Scientist: This site on cytochrome c-556, from an unclassified Marinobacterium, mixes charged side chains with hydrogen-bonding groups and exposed hydrocarbon. How does a binder cover the greasy parts while satisfying the polar ones?

The target is: MNRKISIITIGLLAMIGLSDLGYQHYTQETDGKYFREWHSLRTDSFKEVRRNFSPLDDMAKERISFQPELIKKYSANLAKATQPLPSQFEPKAPWGDANASIWSEGSEFQSMMAEFVATTEQLSEETPDDLKRFQDTLHTLRNQCIECHKKYKD

The starting 91-residue minibinder is: DDMSEEELFDDLMENLVDAIDMENFNPDENTPEANVARERMQYRIREYLIRLLSKRRGGGAAARAAAEAEVDQITDEEFMQMIKYFTKLAQ

Predicted complex (target, then binder):
């Protein structure tokens, strides 16, 4: 058995192995940076959604006083916060809690998101000044969040 | 309630930080936004105190009712002092 292997052959095999490892490492770092950037944008948008939904939900649950002027403000901010969400989920970047089924054939994610956005826009444009109608709208919004999370959040 | 008193306190702190934008909150500010944040803190602090006092009374519906009656005697000024205390802890 030949115990001497050509230095050129060893160098080529090492370069092929290093190039393959470097390519896998590069793709993993690049994909991780790409996914992290989309995750950061989605997280920032959902943080703003939560920041405006939480006080509305507290009012709807009667944890705090019903305040129509602040409801108008929070509803407008909520509608603004939801508007970028459909486009932020168009790129296939499964990361964190986002289930890859979001991007599968037959996915209802974009239609559910569009319905959620439309409900926040309607709340902003026709903000109820009656507690019961406000509670009905918040119930709808809450259920939209729950149903989308059940299907598309891990 | 099977949470320890330390677990109840930690649960309160987590709920406050999750629900309220503590980084931008000023408890002495007299704006509508600050008033809402104080109401939201007061609700959560009130629930914490009811749970704590109910636990110290042995739990159950009667213990909770007694705790609620006791907490209902707390003045708005006393709640304001608690809001300031918890705000400082969260910041």
């Amino acid at each position: 058995m030949n115990r001497k292997i050509s230095i050129i052959t060893i160098g080529l095999l090492a370069m092929i192995g290093l190039s393959d490892l470097g390519y896998q490492h590069y793709t993993q770092e690049t994909d991780g940076k790409y996914f992290r950037e989309w995750h950061s944008l989605r997280t920032d948008s959902f943080k703003e959604v939560r920041r405006n939904f939480s006080p509305l939900d507290d009012m709807a649950k009667e944890r705090i006083s019903f305040q129509p002027e602040l409801i108008k403000k929070y509803s407008a901010n909520l509608a603004k916060a939801t508007q970028p969400l459909p486009s932020q989920f168009e790129p296939k970047a499964p990361w964190g809690d986002a289930n890859a089924s979001i991007w599968s054939e037959g996915s209802e994610f974009q239609s559910m998101m569009a319905e959620f956005v439309a409900t926040t826009e309607q709340l902003s444009e026709e903000t109820p000044d009656d507690l019961k109608r406000f509670q009905d709208t918040l119930h709808t919004l809450r259920n939209q969040c729950i149903e989308c999370h059940k299907k598309y959040k891990d | 309630d099977d949470m320890s008193e330390e677990e109840l306190f930690d649960d309160l702190m987590e709920n406050l930080v999750d629900a309220i934008d503590m980084e931008n909150f000023n408890p002495d500010e007299n704006t509508p936004e600050a008033n809402v944040a104080r109401e939201r803190m007061q609700y959560r602090i009130r629930e914490y105190l009811i749970r704590l006092l109910s636990k110290r009374r042995g739990g159950g519906a009667a213990a909770r009712a007694a705790a609620e009656a006791e907490v209902d005697q707390i003045t708005d000024e006393e709640f304001m002092q608690m809001i300031k205390y918890f705000t400082k802890l969260a910041q």

Colleague: Every structure and effect on binding described here comes from computation, not experiment. At the start, the binder's second helix supplies most of the contacts, lying against target helices and the loop containing Arg63, Ile64 and Ser65. Each design mutates the best one so far, the template.

Scientist: What does D21R+P32Y+E33D+Y43F do?

Colleague: Predicted binding is greatly reduced. In the template, binder Asp21 and Glu33 form salt bridges with target Lys73 in Glu33's case and Arg51 in Asp21's, while binder Pro32 and Tyr43 rest on target Leu70 and Arg63. The design has no reliable placement, so no single mutation can be blamed.

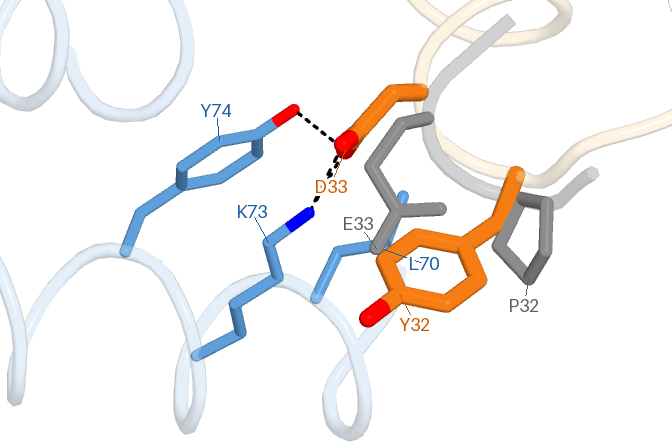
E33D and P32Y near target Leu70, Lys73 and Tyr74, with old side chains gray, new ones orange and target residues blue. Each close-up shows one of several predicted models, with close polar atoms joined by dashes; the text follows the consensus of the predictions, so the two can differ.

Scientist: And R40M, in the second helix?

Colleague: The modelled interaction gets much stronger, and this becomes the template. Methionine gives up arginine's salt bridge to target Asp58 and hydrogen bond to Ser54, but still lies against Ser54, Pro55 and Ile64. A long, uncharged side chain probably suits that largely nonpolar patch. The binder also shifts, bringing its Glu6 and Phe9 against target Gly22 and Tyr23, and its Val17 gains a backbone hydrogen bond to target Arg51.

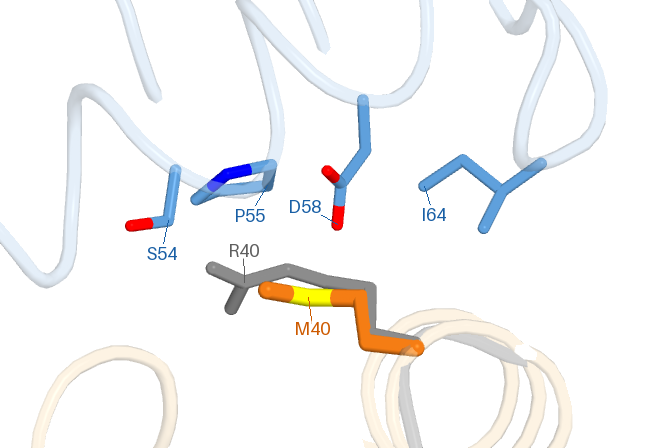
R40M beside target Ser54, Pro55, Asp58 and Ile64, with the old binder laid onto the new pose.

Scientist: What about F9L+V36Y+E39Y+L89I?

Colleague: That is expected to hurt badly, and no dependable pose emerges. Binder Phe9 and Leu89 ordinarily touch target Tyr23, binder Val36 meets target Leu70 and Tyr74, and binder Glu39 hydrogen-bonds to target Ser65. The tyrosines may crowd the interface, but neither is tested alone.

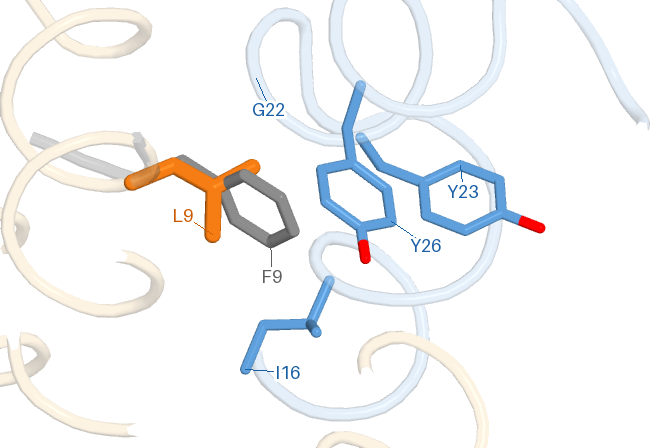
F9L, overlaid on the earlier pose, near target Ile16, Gly22, Tyr23 and Tyr26.

Scientist: How does A19D fare, in the first helix?

Colleague: The modelled interface deteriorates sharply. Alanine only grazes target Arg51 and Ser54, whereas aspartate gains a salt bridge to Arg50 and a hydrogen bond to Ser54. The binder moves and its Glu6 leaves target Gly22, but the contacts hardly explain so large a loss.

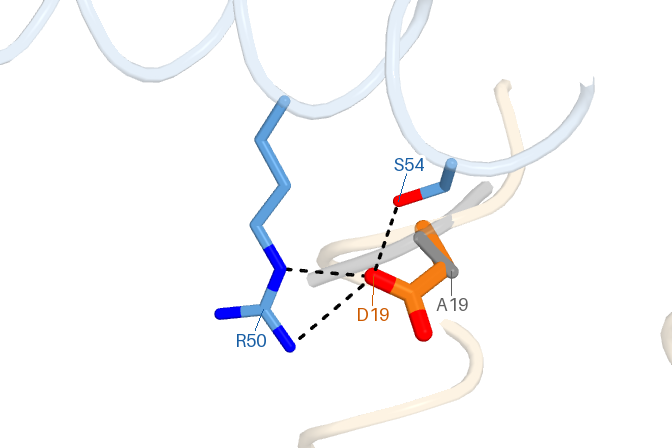
A19D with target Arg50 and Ser54.

Scientist: And next door, D18L?

Colleague: Predicted binding is reduced. A salt bridge to target Arg42 gives way to leucine packing against target Arg50, and the binder sits differently. In this setting, the packing apparently does not repay the lost charge pair.

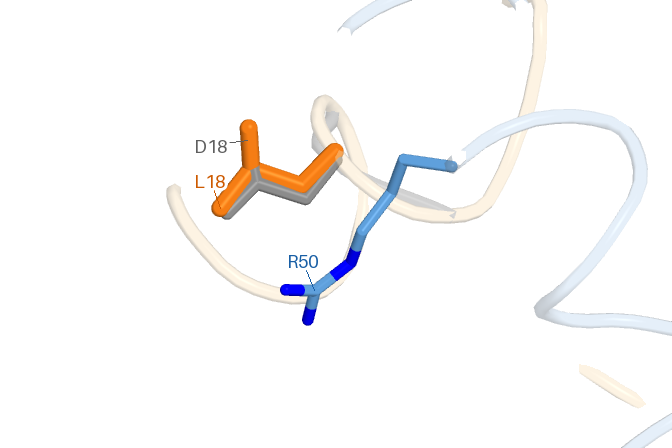
D18L near target Arg50, with the old binder laid onto the new pose.

Scientist: What of E6D+D18L+D28N+Y85F?

Colleague: The modelled interaction gets weaker. Binder Leu18 makes the same trade, and the shorter Asp6 loses target Gly22 and His25. Binder Phe85 lacks tyrosine's contact with target Ile16, and the backbone bond to target Arg51 disappears. Binder position 28 makes no lasting contact either way.

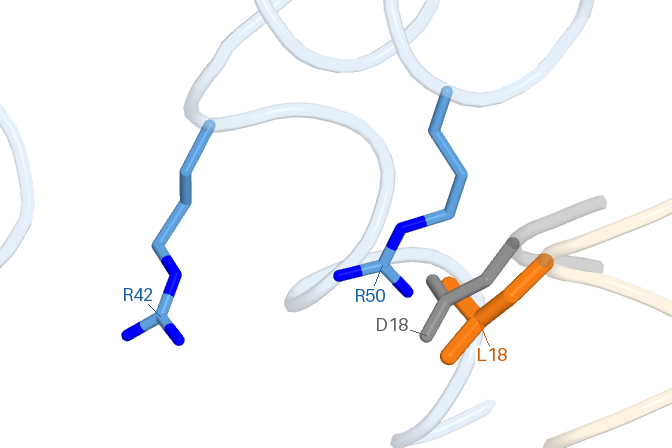
D18L with target Arg42 and Arg50.

Scientist: What happens with L49Y?

Colleague: Predicted binding falls steeply. This second-helix leucine lies against target Leu12. Tyrosine may be too bulky or polar there, though there is no trustworthy pose to confirm it.

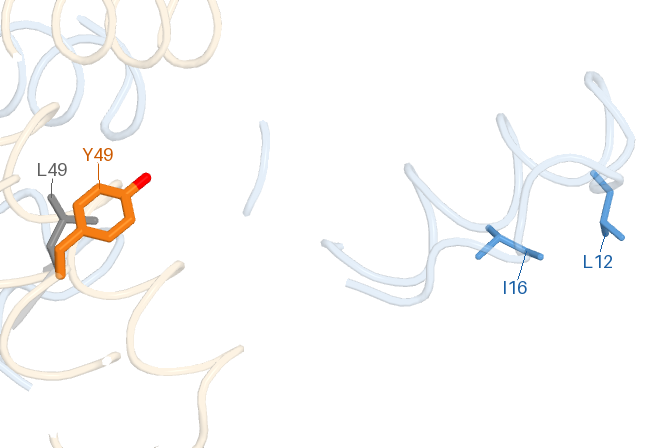
L49Y near target Leu12 and Ile16.

Scientist: And E5G?

Colleague: Predicted binding is essentially unchanged, and the template stays. Neither residue steadily touches the target from this early position in the first helix, which probably explains the tolerance.

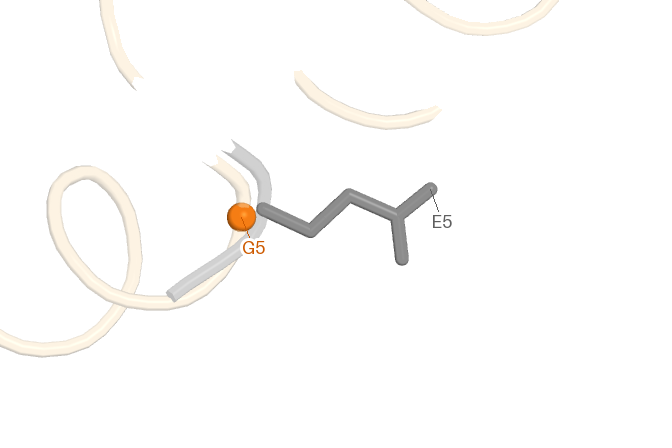
E5G, with no target residue close enough to draw.

Scientist: How about E23S+M40T+R56M+Y85L?

Colleague: The modelled interface deteriorates severely, leaving the binder's position uncertain. Short, branched threonine may not cover target Pro55 and Ile64 as methionine does. But binder Arg56 and Tyr85, which touch target Met15 and Ile16, change too.

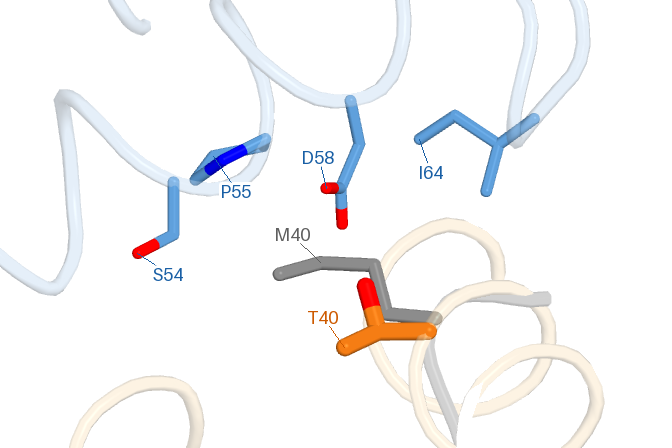
M40T, overlaid on the earlier pose, near target Ser54, Pro55, Asp58 and Ile64.

Scientist: What does V17L+E39A+L89F+A90Q give?

Colleague: It is expected to hurt. Binder Ala39 still touches target Ile64, but its methyl group cannot hydrogen-bond to Ser65. Binder Leu17 only brushes target Arg51, and binder Phe89 loses target Tyr23. The pose shifts, also breaking binder Tyr43's hydrogen bond to target Arg63, so the cost may be shared.

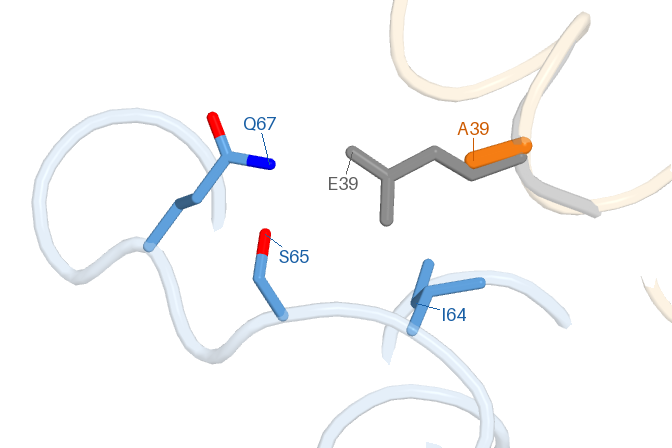
E39A with target Ile64, Ser65 and Gln67.

Scientist: And F9Y+E23L+P32H+E39D?

Colleague: The modelled interaction gets far weaker, with no convincing placement. Polar groups arrive where binder Phe9 meets target Gly22, Tyr23 and Tyr26, and where binder Pro32 meets target Leu70. Aspartate may also fall short of target Ser65. These effects cannot be separated.

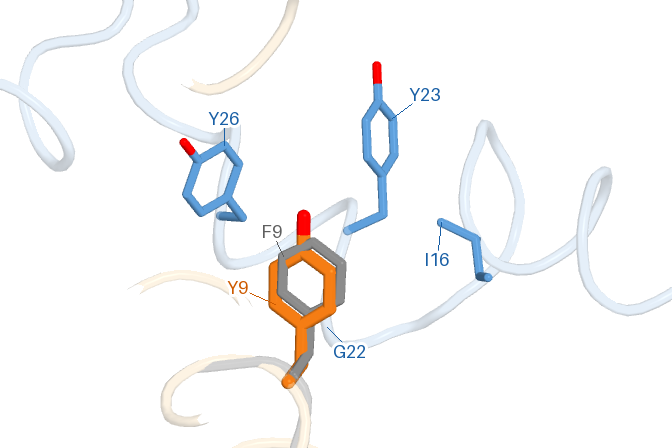
F9Y, overlaid on the earlier pose, near target Ile16, Gly22, Tyr23 and Tyr26.

Scientist: What about the binder's L12F?

Colleague: Predicted binding is much reduced, although neither side chain holds a target contact. The binder shifts, and its Glu6 and Phe9 come away from target Gly22 and Tyr23. Perhaps the larger ring disturbs how the first helix sits.

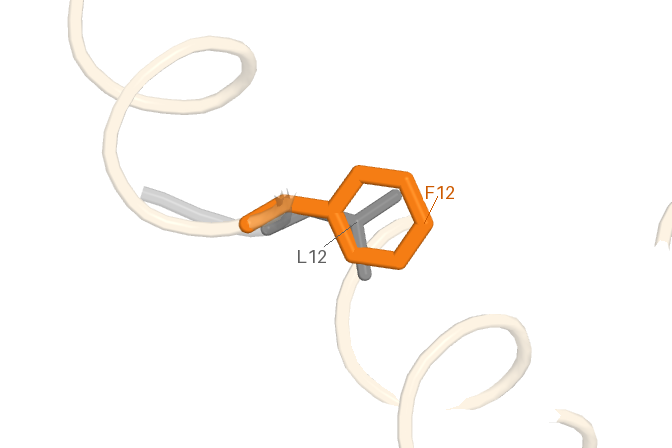
L12F, with no target residue within drawing distance.

Scientist: And E39K?

Colleague: It is expected to hurt greatly. Glutamate lies against target Ile64 and hydrogen-bonds to both the backbone and side chain of Ser65. Lysine reverses the charge and cannot accept hydrogen bonds, a plausible reason why no reliable pose appears.

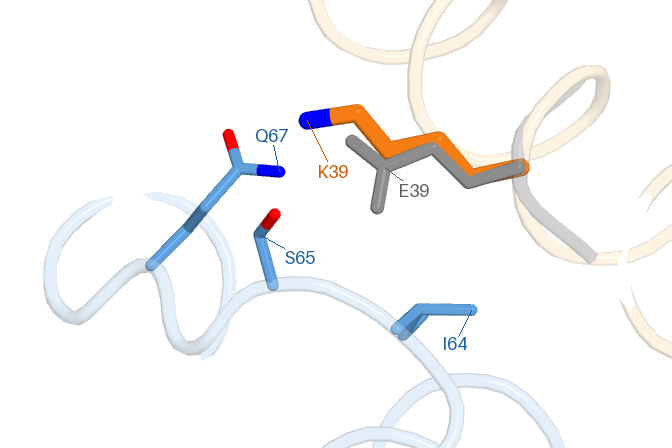
E39K, overlaid on the earlier pose, near target Ile64, Ser65 and Gln67.

Scientist: How does E23M+Y43L+L52V+L53F do?

Colleague: The modelled interface deteriorates heavily, and the docking is unresolved. Leucine lacks the ring and hydroxyl that binder Tyr43 offers target Arg63, while binder Phe53 adds bulk where leucine meets target Leu12. Either could contribute.

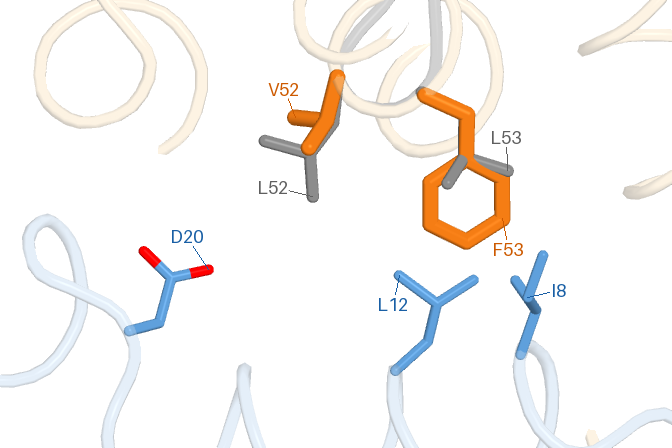
L53F and L52V, overlaid on the earlier pose, near target Ile8, Leu12 and Asp20.

Scientist: And R44N+E70K+I74V+F86S?

Colleague: Predicted binding drops sharply, without a dependable pose. Binder Arg44 sits near the like-charged target Arg63, but replacing it also removes a salt bridge to target Asp58. Binder Glu70 and Phe86, which touch target Ile8 and Ile16, change as well, so the cause stays open.

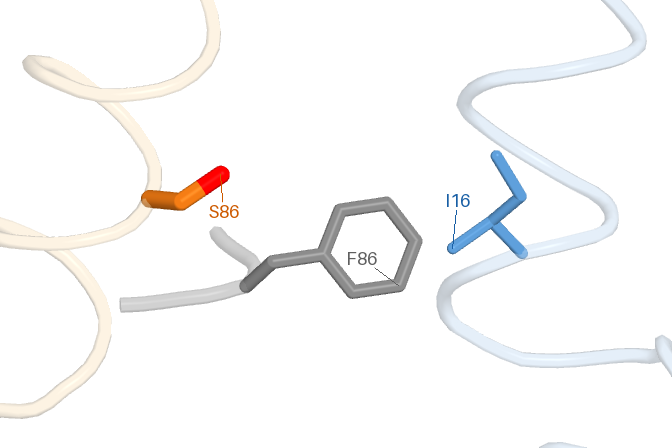
F86S, overlaid on the earlier pose, near target Ile16.

Scientist: What comes of D10G+E39Y+L53S+Y85L?

Colleague: A much weaker modelled interaction. Binder Tyr39 keeps contact with target Ile64 but loses the Ser65 hydrogen bonds. The smaller residues at binder positions 10, 53 and 85 let go of target His25, Leu12 and Ile16, respectively, and the pose shifts.

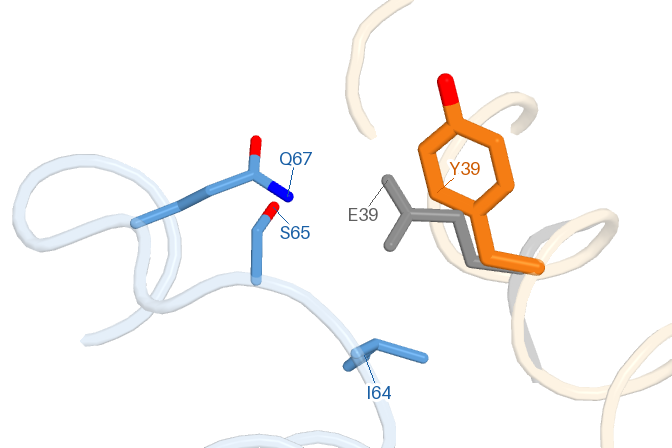
E39Y with target Ile64, Ser65 and Gln67.

Scientist: What about D18L+A19D+E39Q+L52K?

Colleague: Predicted binding is improved, making this the template. Binder Leu18, Asp19 and Asn15 converge on target Arg50 through packing, a salt bridge and a new hydrogen bond. Binder Gln39 preserves glutamate's contacts, while binder Lys52 has no steady partner. The binder shifts, giving up the three contacts gained alongside R40M. Since D18L and A19D are each predicted to hurt alone, the benefit seems to depend on context, and no single mutation earns the credit.

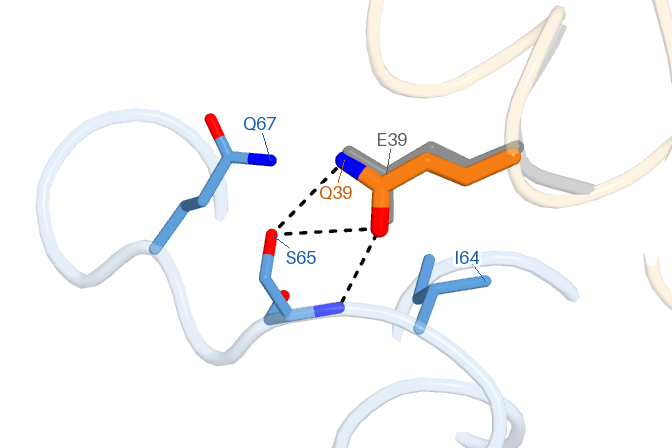
E39Q with target Ile64, Ser65 and Gln67.

Scientist: And Q39T?

Colleague: The modelled interaction gets weaker. Threonine touches target Ile64 but loses the bonds to Ser65, probably because it is too short. Binder Val36 also slides from target Tyr74 toward Ile64.

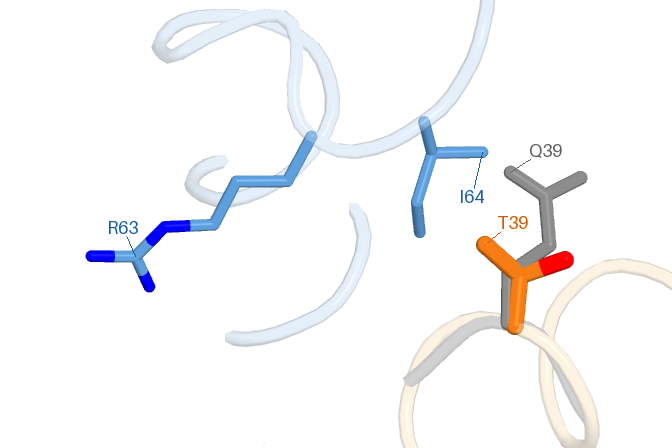
Q39T near target Arg63 and Ile64, with the old binder laid onto the new pose.

Scientist: Which design is best overall?

Colleague: The one carrying D18L+A19D+E39Q+M40 from R40M, together with L52K. Its interface is confidently modelled, and its predicted binding is greatly improved over the start.

Its sequence is: DDMSEEELFDDLMENLVLDIDMENFNPDENTPEANVARQMMQYRIREYLIRKLSKRRGGGAAARAAAEAEVDQITDEEFMQMIKYFTKLAQ

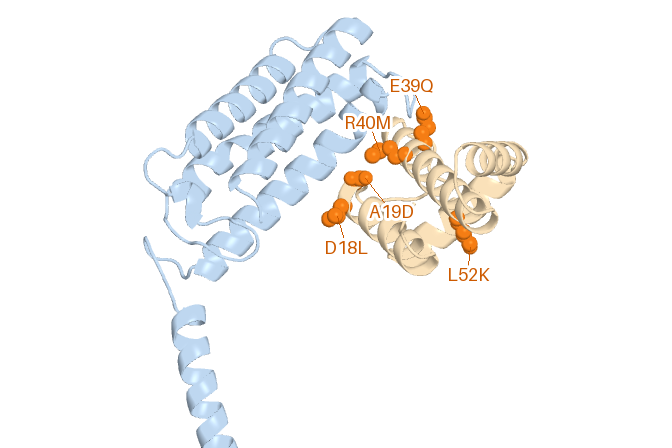
The final complex, with the target pale blue, the binder pale orange and side chains that differ from the start as orange spheres.

Scientist: So what does this target want from a binder?

Colleague: The predictions favor a long, nonpolar side chain, methionine, at binder position 40 against target Pro55 and Ile64. At binder position 39, they favor glutamine or glutamate, hydrogen-bond acceptors long enough to reach target Ser65. Binder Leu18 and Asp19 suit target Arg50, but only within the combination carried forward.

The favored design also keeps compact Pro32 and Val36 against target Leu70, and its Tyr43 against target Arg63. Its Asp21, Glu33 and Arg44 pair with the opposite charges of target Arg51, Lys73 and Asp58, though none of these retained positions is tested alone. The predictions argue against lysine or short side chains at binder position 39, aromatic bulk at binder positions 12 and 49, and assuming that an added salt bridge must help.